The target was a DUF3024 domain-containing protein from Paenibacillus.

Target sequence (possibly one domain of the protein): MDDFTKKRIMKIMDSYTQNKVPVHLKNQIKVSYKIRGNNVTLIEERQGYKSDIWVQMPVAQFRIDEKRKWKVYWQDSKNKWHFIDDIEPNEDFETQLKIVDEGHNGMFWG

Starting nanobody (VHH), numbered sequentially along the chain: QVQLVESGGGLVQVGGSLRLSCVVSGSVSASQPSGWYRQAPGKRREMVADILWRHLTLYAGSVKGRFTISRDNAKKTSYLQMNNVKPEDTGVYYCRLYKRSSYWGQGTQVTVSS

The predicted pose of the binder on its target:
Amino acid sequence: MDDFTKKRIMKIMDSYTQNKVPVHLKNQIKVSYKIRGNNVTLIEERQGYKSDIWVQMPVAQFRIDEKRKWKVYWQDSKNKWHFIDDIEPNEDFETQLKIVDEGHNGMFWG
Amino acid sequence: QVQLVESGGGLVQVGGSLRLSCVVSGSVSASQPSGWYRQAPGKRREMVADILWRHLTLYAGSVKGRFTISRDNAKKTSYLQMNNVKPEDTGVYYCRLYKRSSYWGQGTQVTVSS
């Protein structure tokens, strides 16, 4: 994605991930994101009971297509990403993020 | 605008049980964390329990194993089940919703008597 779009996405995702976990719980649960090419990956991280290592669990992936529309993907148990066909591709990233935040019938955060 | 209303407080005997409810009016997401706090006379308000997405729960050490937080997203309601109550559990109980700004209820009194 172009640098202007990337910077906009970074502002949105920095704010979202910073505010997702209450401050007093941030030492146990983290929410973060990664941008790679045209893909934005929302990640939950937890510290294991018997481990000092944070385990990353992808929540959702947003992919911008050639028509500048954001498609929402979910990851299965074999680490494969699948397009979610009942979430309409949309130019507005914040609209897609709101759908994921609200859970989409328990598919996310559920 | 979001409003929170607690109910279910009252008098309970030592070793007894009580269930508190918190109903949210307004827009709330299933992924928004929420919690219960309490304030005893002369003390600061303290966290009792939190519930996050996927029903992940965290408890204050003083209530762990005795209290259970739960949530019904369809009813926009959180619950605090208080079992085996002790005199030190006496106080005003508040529910909290963790949005960008925290929202608080008005509180419900719990009084533990011997």

All structures and binding effects described here came from computational prediction, and none was measured.

Trial 1 made the change L52→Y in the binder's CDR2, and the model suggested that it left affinity far lower than before. L52 had rested against the target's L25, a simple hydrophobic contact. With tyrosine there, the binder could not be placed reliably on the target, so the new contacts were unknown. The larger, rigid ring may not have fitted. The starting design remained the running best.

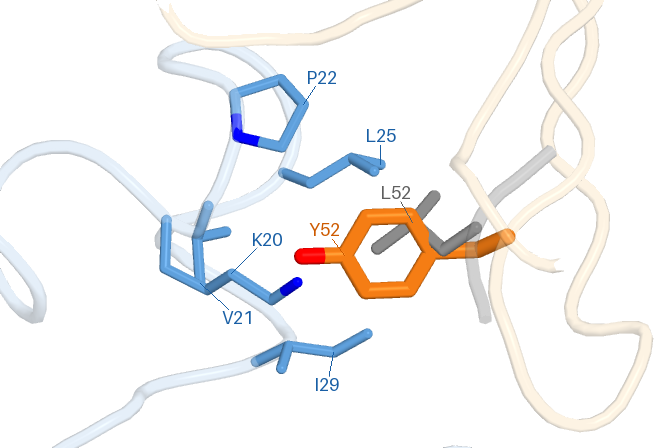
L52→Y, with the old side chain in gray, the new one in orange and the target's residues, including P22, L25 and I29, in blue. The close-ups each come from a single predicted structure, whose polar contacts are dashed; the description keeps to bonds found in a majority of the models.

Note on trial 2, S29→I in CDR1: it weakened predicted affinity and was dropped. The serine had hydrogen-bonded to the backbone of the target's D101 and touched E102, both in a helix. The variant's binding position was uncertain, but a branched, purely hydrophobic side chain was plausibly a poor match for this exposed acidic patch.

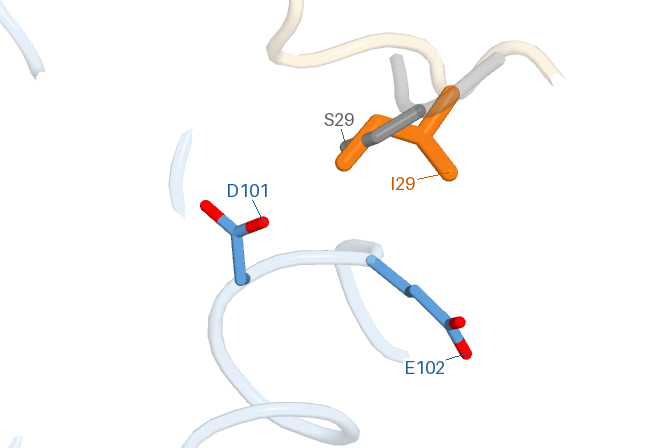
S29→I beside the target's D101 and E102.

After L52→I in trial 3, the binder was predicted to hold the target far more loosely than the running best did. No dependable model of the complex emerged to show what became of the contact with the target's L25. Isoleucine is as large and as hydrophobic as leucine but branches closer to the backbone, so this position appeared sensitive to shape as well as size. Leucine stayed.

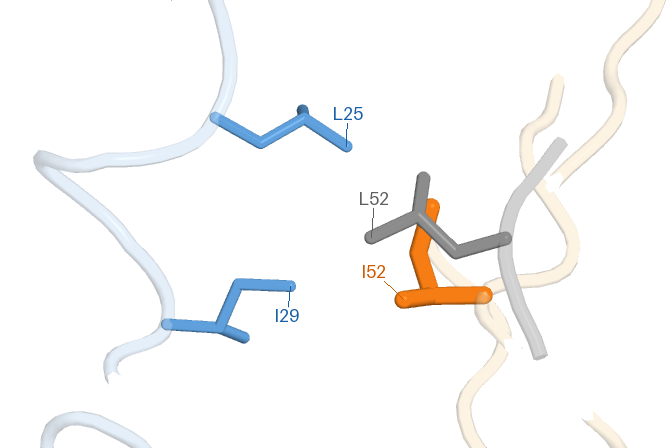
L52→I near the target's L25 and I29.

Trial 4 combined P33→T in CDR1 with R96→Y and Y98→H in CDR3, and the model put affinity far higher than before. T33 lay against the target's P22, as the proline had. R96 had made no consistent contact, whereas Y96 leaned on the target's H24 and hydrogen-bonded to it. Y98 had touched the target's P22 and H24; the smaller H98 sat against V21 and P22 and formed a hydrogen bond to the backbone of N19.

Nearby, the binder's D50 came to lie against the target's H24 and its L52 against I29, while its L58 lost its hold on L25. Rings that offer both a flat face and a polar group seemed to suit this partly polar stretch, though the gain could not be assigned to any single change. All three were carried forward in the new running best.

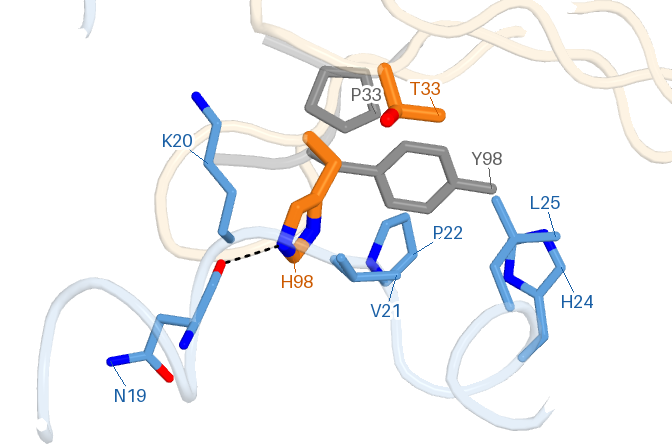
Y98→H and P33→T, with the target's N19, V21, P22 and H24 among the residues drawn.

Note on trial 5, S31→W in CDR1 with K99→N and R100→L in CDR3: the set greatly weakened predicted affinity. S31 had hydrogen-bonded to the target's K20 and D101 and touched W109, but the tryptophan made no lasting contact. Binder position 99 stayed peripheral, brushing the target's D101 instead of N19 and K20. L100 rested on the target's N19 in place of the arginine's hydrogen bond to S15, and the binder's S29 lost its bond to the D101 backbone. The loss of polar contacts was a likely cause, though the changes were not separated, and none was kept.

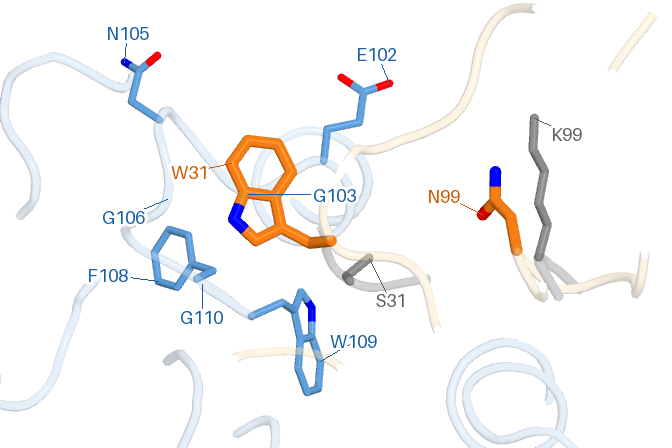
S31→W and K99→N, with target residues including E102, F108, W109 and G110.

After S31→Y, L56→Y and R100→T in trial 6, the binder was expected to hold on far more loosely than the running best. The changes replaced the hydrogen-bonding serine, a CDR2 leucine that touched the target's I29, and the arginine bonded to the target's S15. The modelled complex was too uncertain to show which mattered, and the set was discarded.

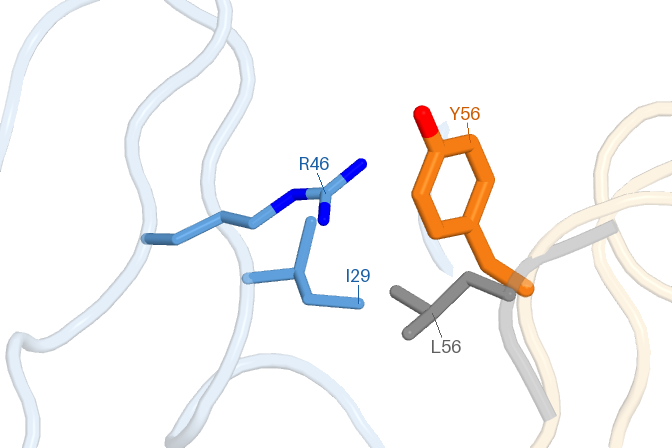
L56→Y near the target's I29 and R46, with the variant laid onto the earlier design's pose.

In trial 7, the model suggested that L58→Y in CDR2 raised affinity. The leucine had only grazed the target's L25 and Q28, while the tyrosine settled against both. The binder's W53 also exchanged its contact with the target's K20 for one with V21. The longer, flat side chain probably covered surface that leucine could hardly reach. This design became the running best.

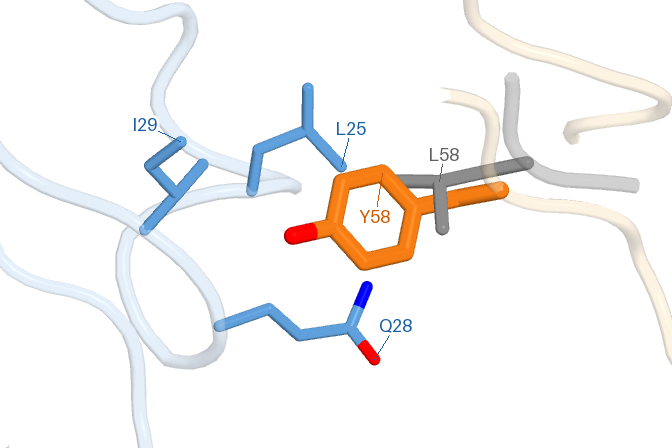
L58→Y with the target's L25, Q28 and I29.

Note on trial 8, Y58→I: it lowered predicted affinity, so tyrosine was retained. Where the ring had lain against the target's L25 and Q28, isoleucine only skimmed those residues and I29, and the binder's W53 lost its contact with V21. As with the original leucine, hydrophobicity without sufficient reach seemed to do little here.

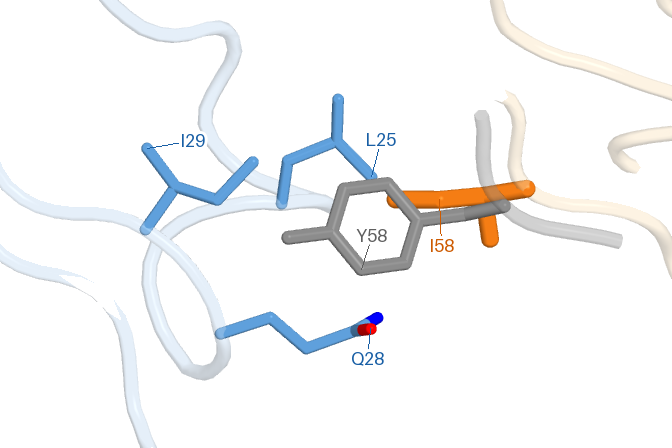
Y58→I with the target's L25, Q28 and I29.

After R54→K in CDR2, trial 9's binder was predicted to hold the target about as tightly as the running best. The arginine had formed a salt bridge with the target's E44 but also sat close to the like charge of R46. Lysine did neither. It kept the backbone-to-backbone hydrogen bond with the target's W109 and lay against W109 and G110. The lost attraction and the relieved repulsion may have cancelled, and the backbone bond did not require arginine. The change was not adopted.

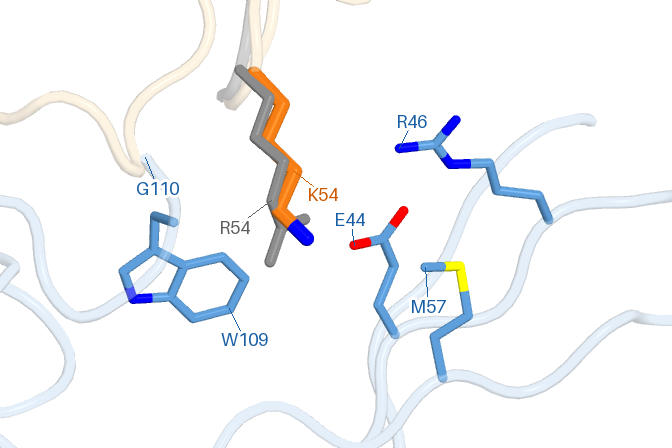
R54→K with the target's E44, R46, M57, W109 and G110.

Trial 10 tested S29→E, and the model left affinity about where it was. By this stage the serine only touched the target's E102. Glutamate did the same, despite bringing like charges together, and the binder's W53 regained contact with the target's K20. Given the earlier isoleucine result, the position seemed to tolerate a polar side chain better than a branched hydrophobic one, perhaps because water screened the charges. Serine was kept.

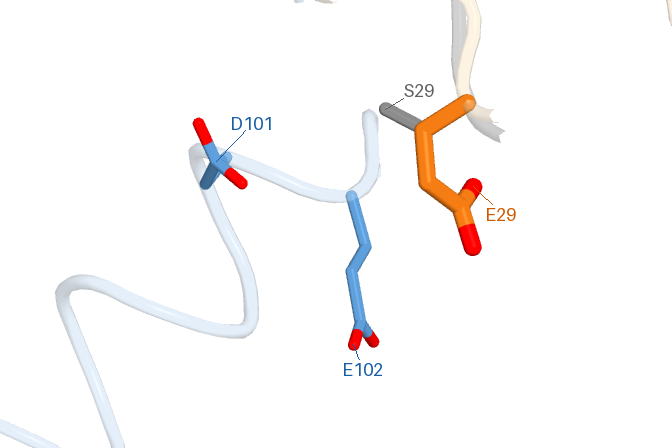
S29→E beside the target's D101 and E102.

Note on trial 11, Y58→F: it left predicted affinity essentially as it was. Phenylalanine lay against the target's L25 and Q28 just as tyrosine had. Since the two differ only by a hydroxyl, the ring was probably the useful part. The running best kept its tyrosine.

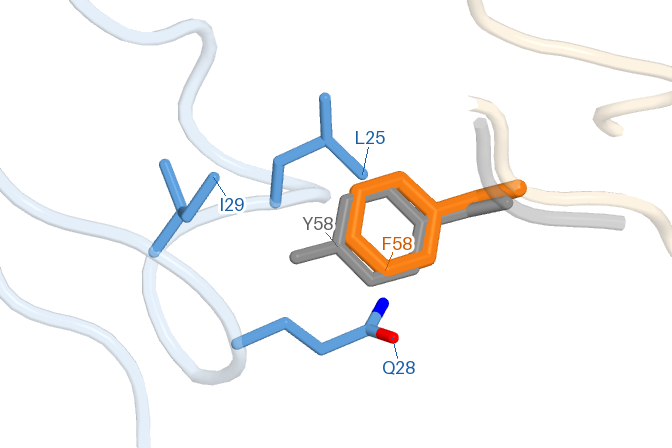
Y58→F with the target's L25, Q28 and I29.

After S31→D, L56→Q and H98→R in trial 12, the binder's computed hold on the target was far looser than that of the running best. S31 had bonded to the target's K20 and D101, L56 now lay against R46, and H98 had fitted against V21 and P22 while bonding to the N19 backbone. An aspartate might have been repelled by D101, or an arginine might have fitted poorly in the histidine's place, but without a trustworthy model of the complex these remained guesses. None of the changes was carried forward.

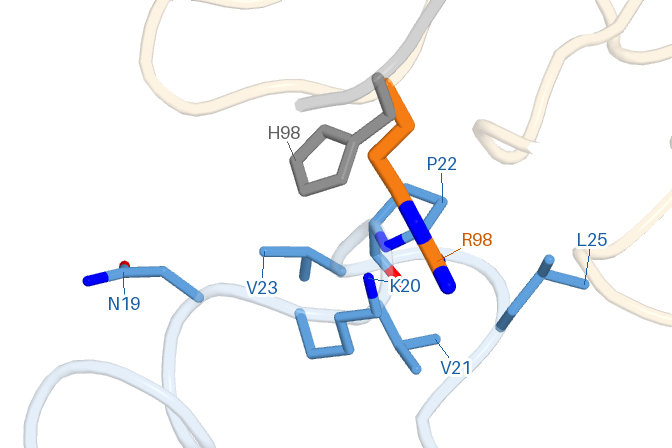
H98→R near the target's N19, V21 and P22, with the variant laid onto the earlier design's pose.

For trial 13, the model suggested that Y96→Q left affinity far lower than before. The tyrosine had rested against the target's H24, whereas glutamine found no stable partner. The binder's framework residue Y37 also lost both its hydrogen bond and its packing with H24. New contacts from the binder's M47 to the target's H24, and from W53 to K20, evidently did not compensate. Like the original arginine, glutamine lacked a ring, which suggested that an aromatic side chain here helped seat the target's histidine. Tyrosine stayed.

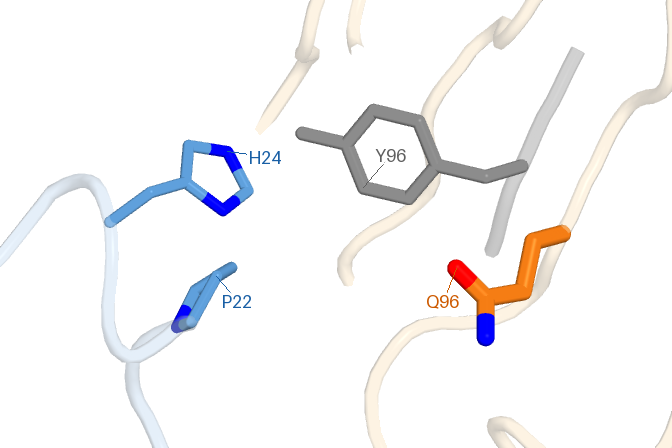
Y96→Q with the target's P22 and H24.

Note on trial 14, L52→Y with R54→V and Y96→F: together they sharply weakened predicted affinity and were dropped. The original residues had contacted the target's L25 and I29, its E44, W109 and G110, and its H24, respectively. The variant could not be positioned with any certainty. L52→Y had already been very damaging alone and could have accounted for the result, so little was learned about the other two changes.

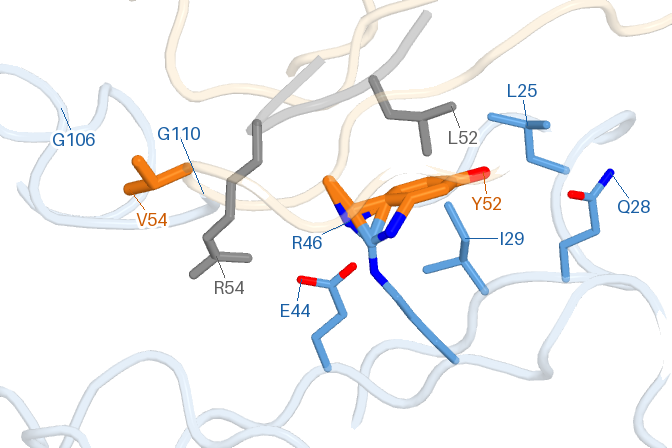
R54→V and L52→Y, with target residues including L25, I29, E44, R46 and G110.

After R54→V, L56→D and Y58→R in trial 15, all in CDR2, the binder was predicted to hold on far more loosely than the running best. The set removed the salt bridge to the target's E44, the leucine against R46 and the ring against L25 and Q28. No reliable binding arrangement was found. Putting charges in place of two largely nonpolar contacts may have been costly, but no one change could be blamed, and all were rejected.

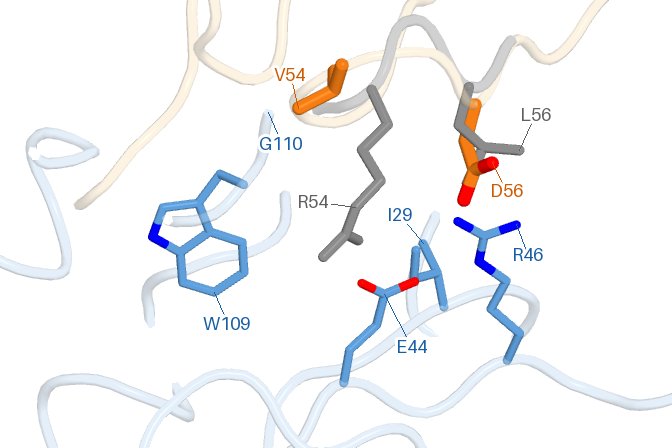
R54→V and L56→D near the target's I29, E44, R46 and W109, with the variant laid onto the earlier design's pose.

In trial 16, the model indicated that Y58→Q lowered affinity. Glutamine formed a hydrogen bond with the target's Q28 but gave up the ring's packing against L25 and Q28. An exposed hydrogen bond competes with water, and this one apparently repaid less than the lost surface contact. The change was not kept.

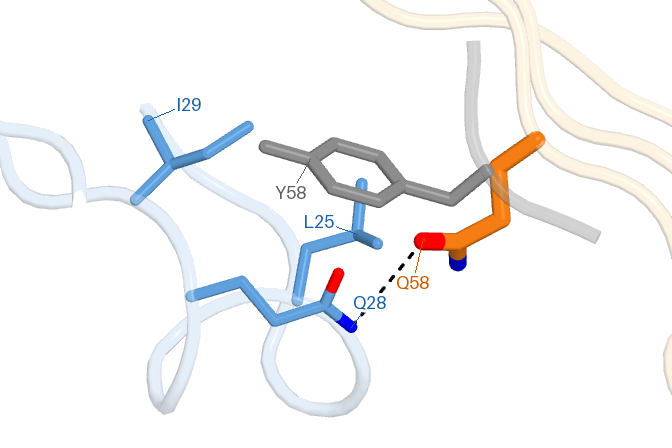
Y58→Q with the target's L25, Q28 and I29.

Note on trial 17, S31→F: it weakened predicted affinity and was set aside. The phenylalanine made no persistent contact, and the binder's neighboring Q32 took over part of the serine's role, bonding to the target's K20 and the D101 backbone and touching W109. Meanwhile the binder's W53 lost contact with the target's V21, and R54 lost its backbone bond to W109. The loop seemed to have shifted because the ring could not occupy the serine's small polar site.

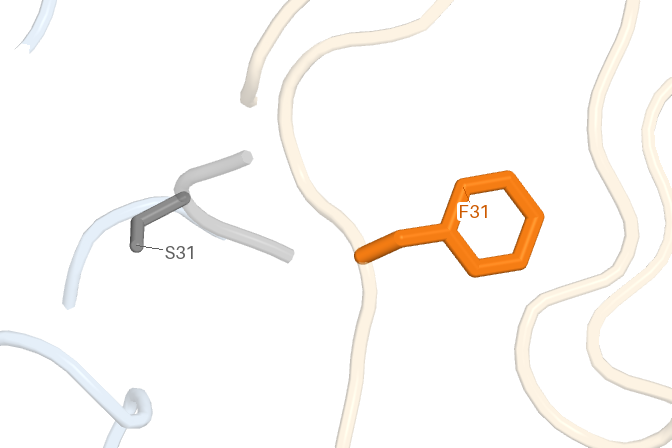
S31→F, with the old binder laid onto the new pose and no target residue near enough to be drawn.

After L56→Y in trial 18, the binder was predicted to hold the target more tightly than the running best did. Leucine had touched only the target's R46. Tyrosine spread across I29, E44 and R46, all in strands, and hydrogen-bonded to E44. The binder's R54 was no longer close to the like charge of R46, and W53 regained contact with K20. A ring tipped with a hydroxyl appeared well suited to this mixed hydrophobic and charged surface. The same change had been part of trial 6, whose loss therefore more likely came from its companions, although the background had also differed. This design became the running best.

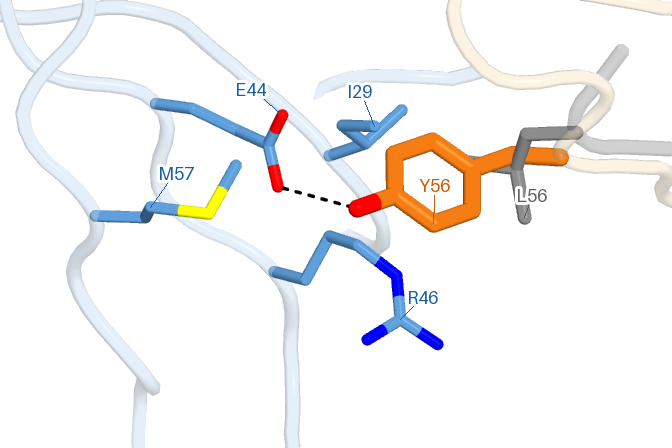
L56→Y with the target's I29, E44, R46 and M57.

Trial 19 combined S31→A, L52→Y and R100→L, and the model put affinity far lower than before. The changes removed the serine hydroxyl near the target's K20 and D101, the leucine against L25 and I29, and the arginine bonded to S15. The predicted complex was too doubtful to interpret. Because L52→Y could again have explained the loss alone, the effects of the other two changes stayed unresolved. None was kept.

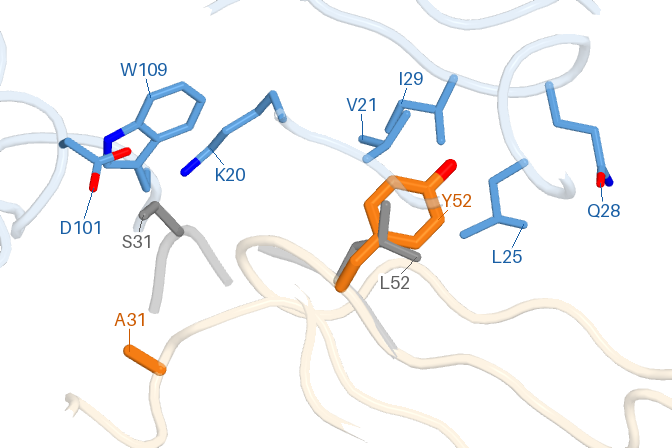
L52→Y and S31→A near the target's K20, L25, I29, D101 and W109, with the variant laid onto the earlier design's pose.

The best design overall was that of trial 18, carrying P33→T, L56→Y, L58→Y, R96→Y and Y98→H. Its predicted affinity was far higher than that of the starting nanobody, and its interface was modelled with confidence.

Final sequence: QVQLVESGGGLVQVGGSLRLSCVVSGSVSASQTSGWYRQAPGKRREMVADILWRHYTYYAGSVKGRFTISRDNAKKTSYLQMNNVKPEDTGVYYCYLHKRSSYWGQGTQVTVSS

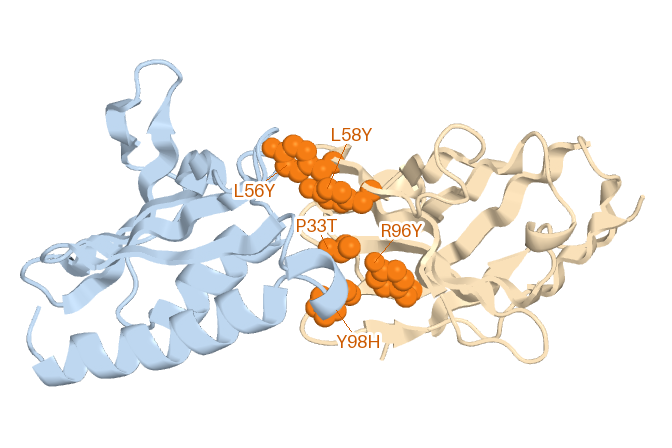
The whole final complex, with the target in pale blue, the binder in pale orange and the side chains that differ from the start as orange spheres.

The predictions favored a binder that surrounded the target's H24 and laid aromatic rings over the nearby surface. H24 was held by the binder's Y37, D50 and Y96, with a ring apparently important at position 96. The binder's T33 and H98 covered the target's P22, and H98 bonded to the N19 backbone, though neither was tested alone. In CDR2, the predictions favored tyrosine or phenylalanine at 58 against the target's L25 and Q28, tyrosine at 56 to span I29, E44 and R46, and leucine at 52 against L25 and I29. The binder's W53, never varied, lay among the target's K20, V21, I29, V31, E44 and W109. Binder position 54 accepted arginine or lysine, both keeping the backbone bond to W109. In CDR1, the small polar S31 was preferred beside the target's K20 and D101, and position 29 accepted serine or glutamate. The binder's R100 bonded to the target's S15, but its own contribution was never isolated.

The predictions argued against tyrosine or isoleucine at binder position 52, a bulky ring at 31, isoleucine at 29, and giving up the ring at 58 or 96. Larger side chains were favored where they reached target surface that had been poorly covered, and disfavored where a smaller residue already seemed to fit closely.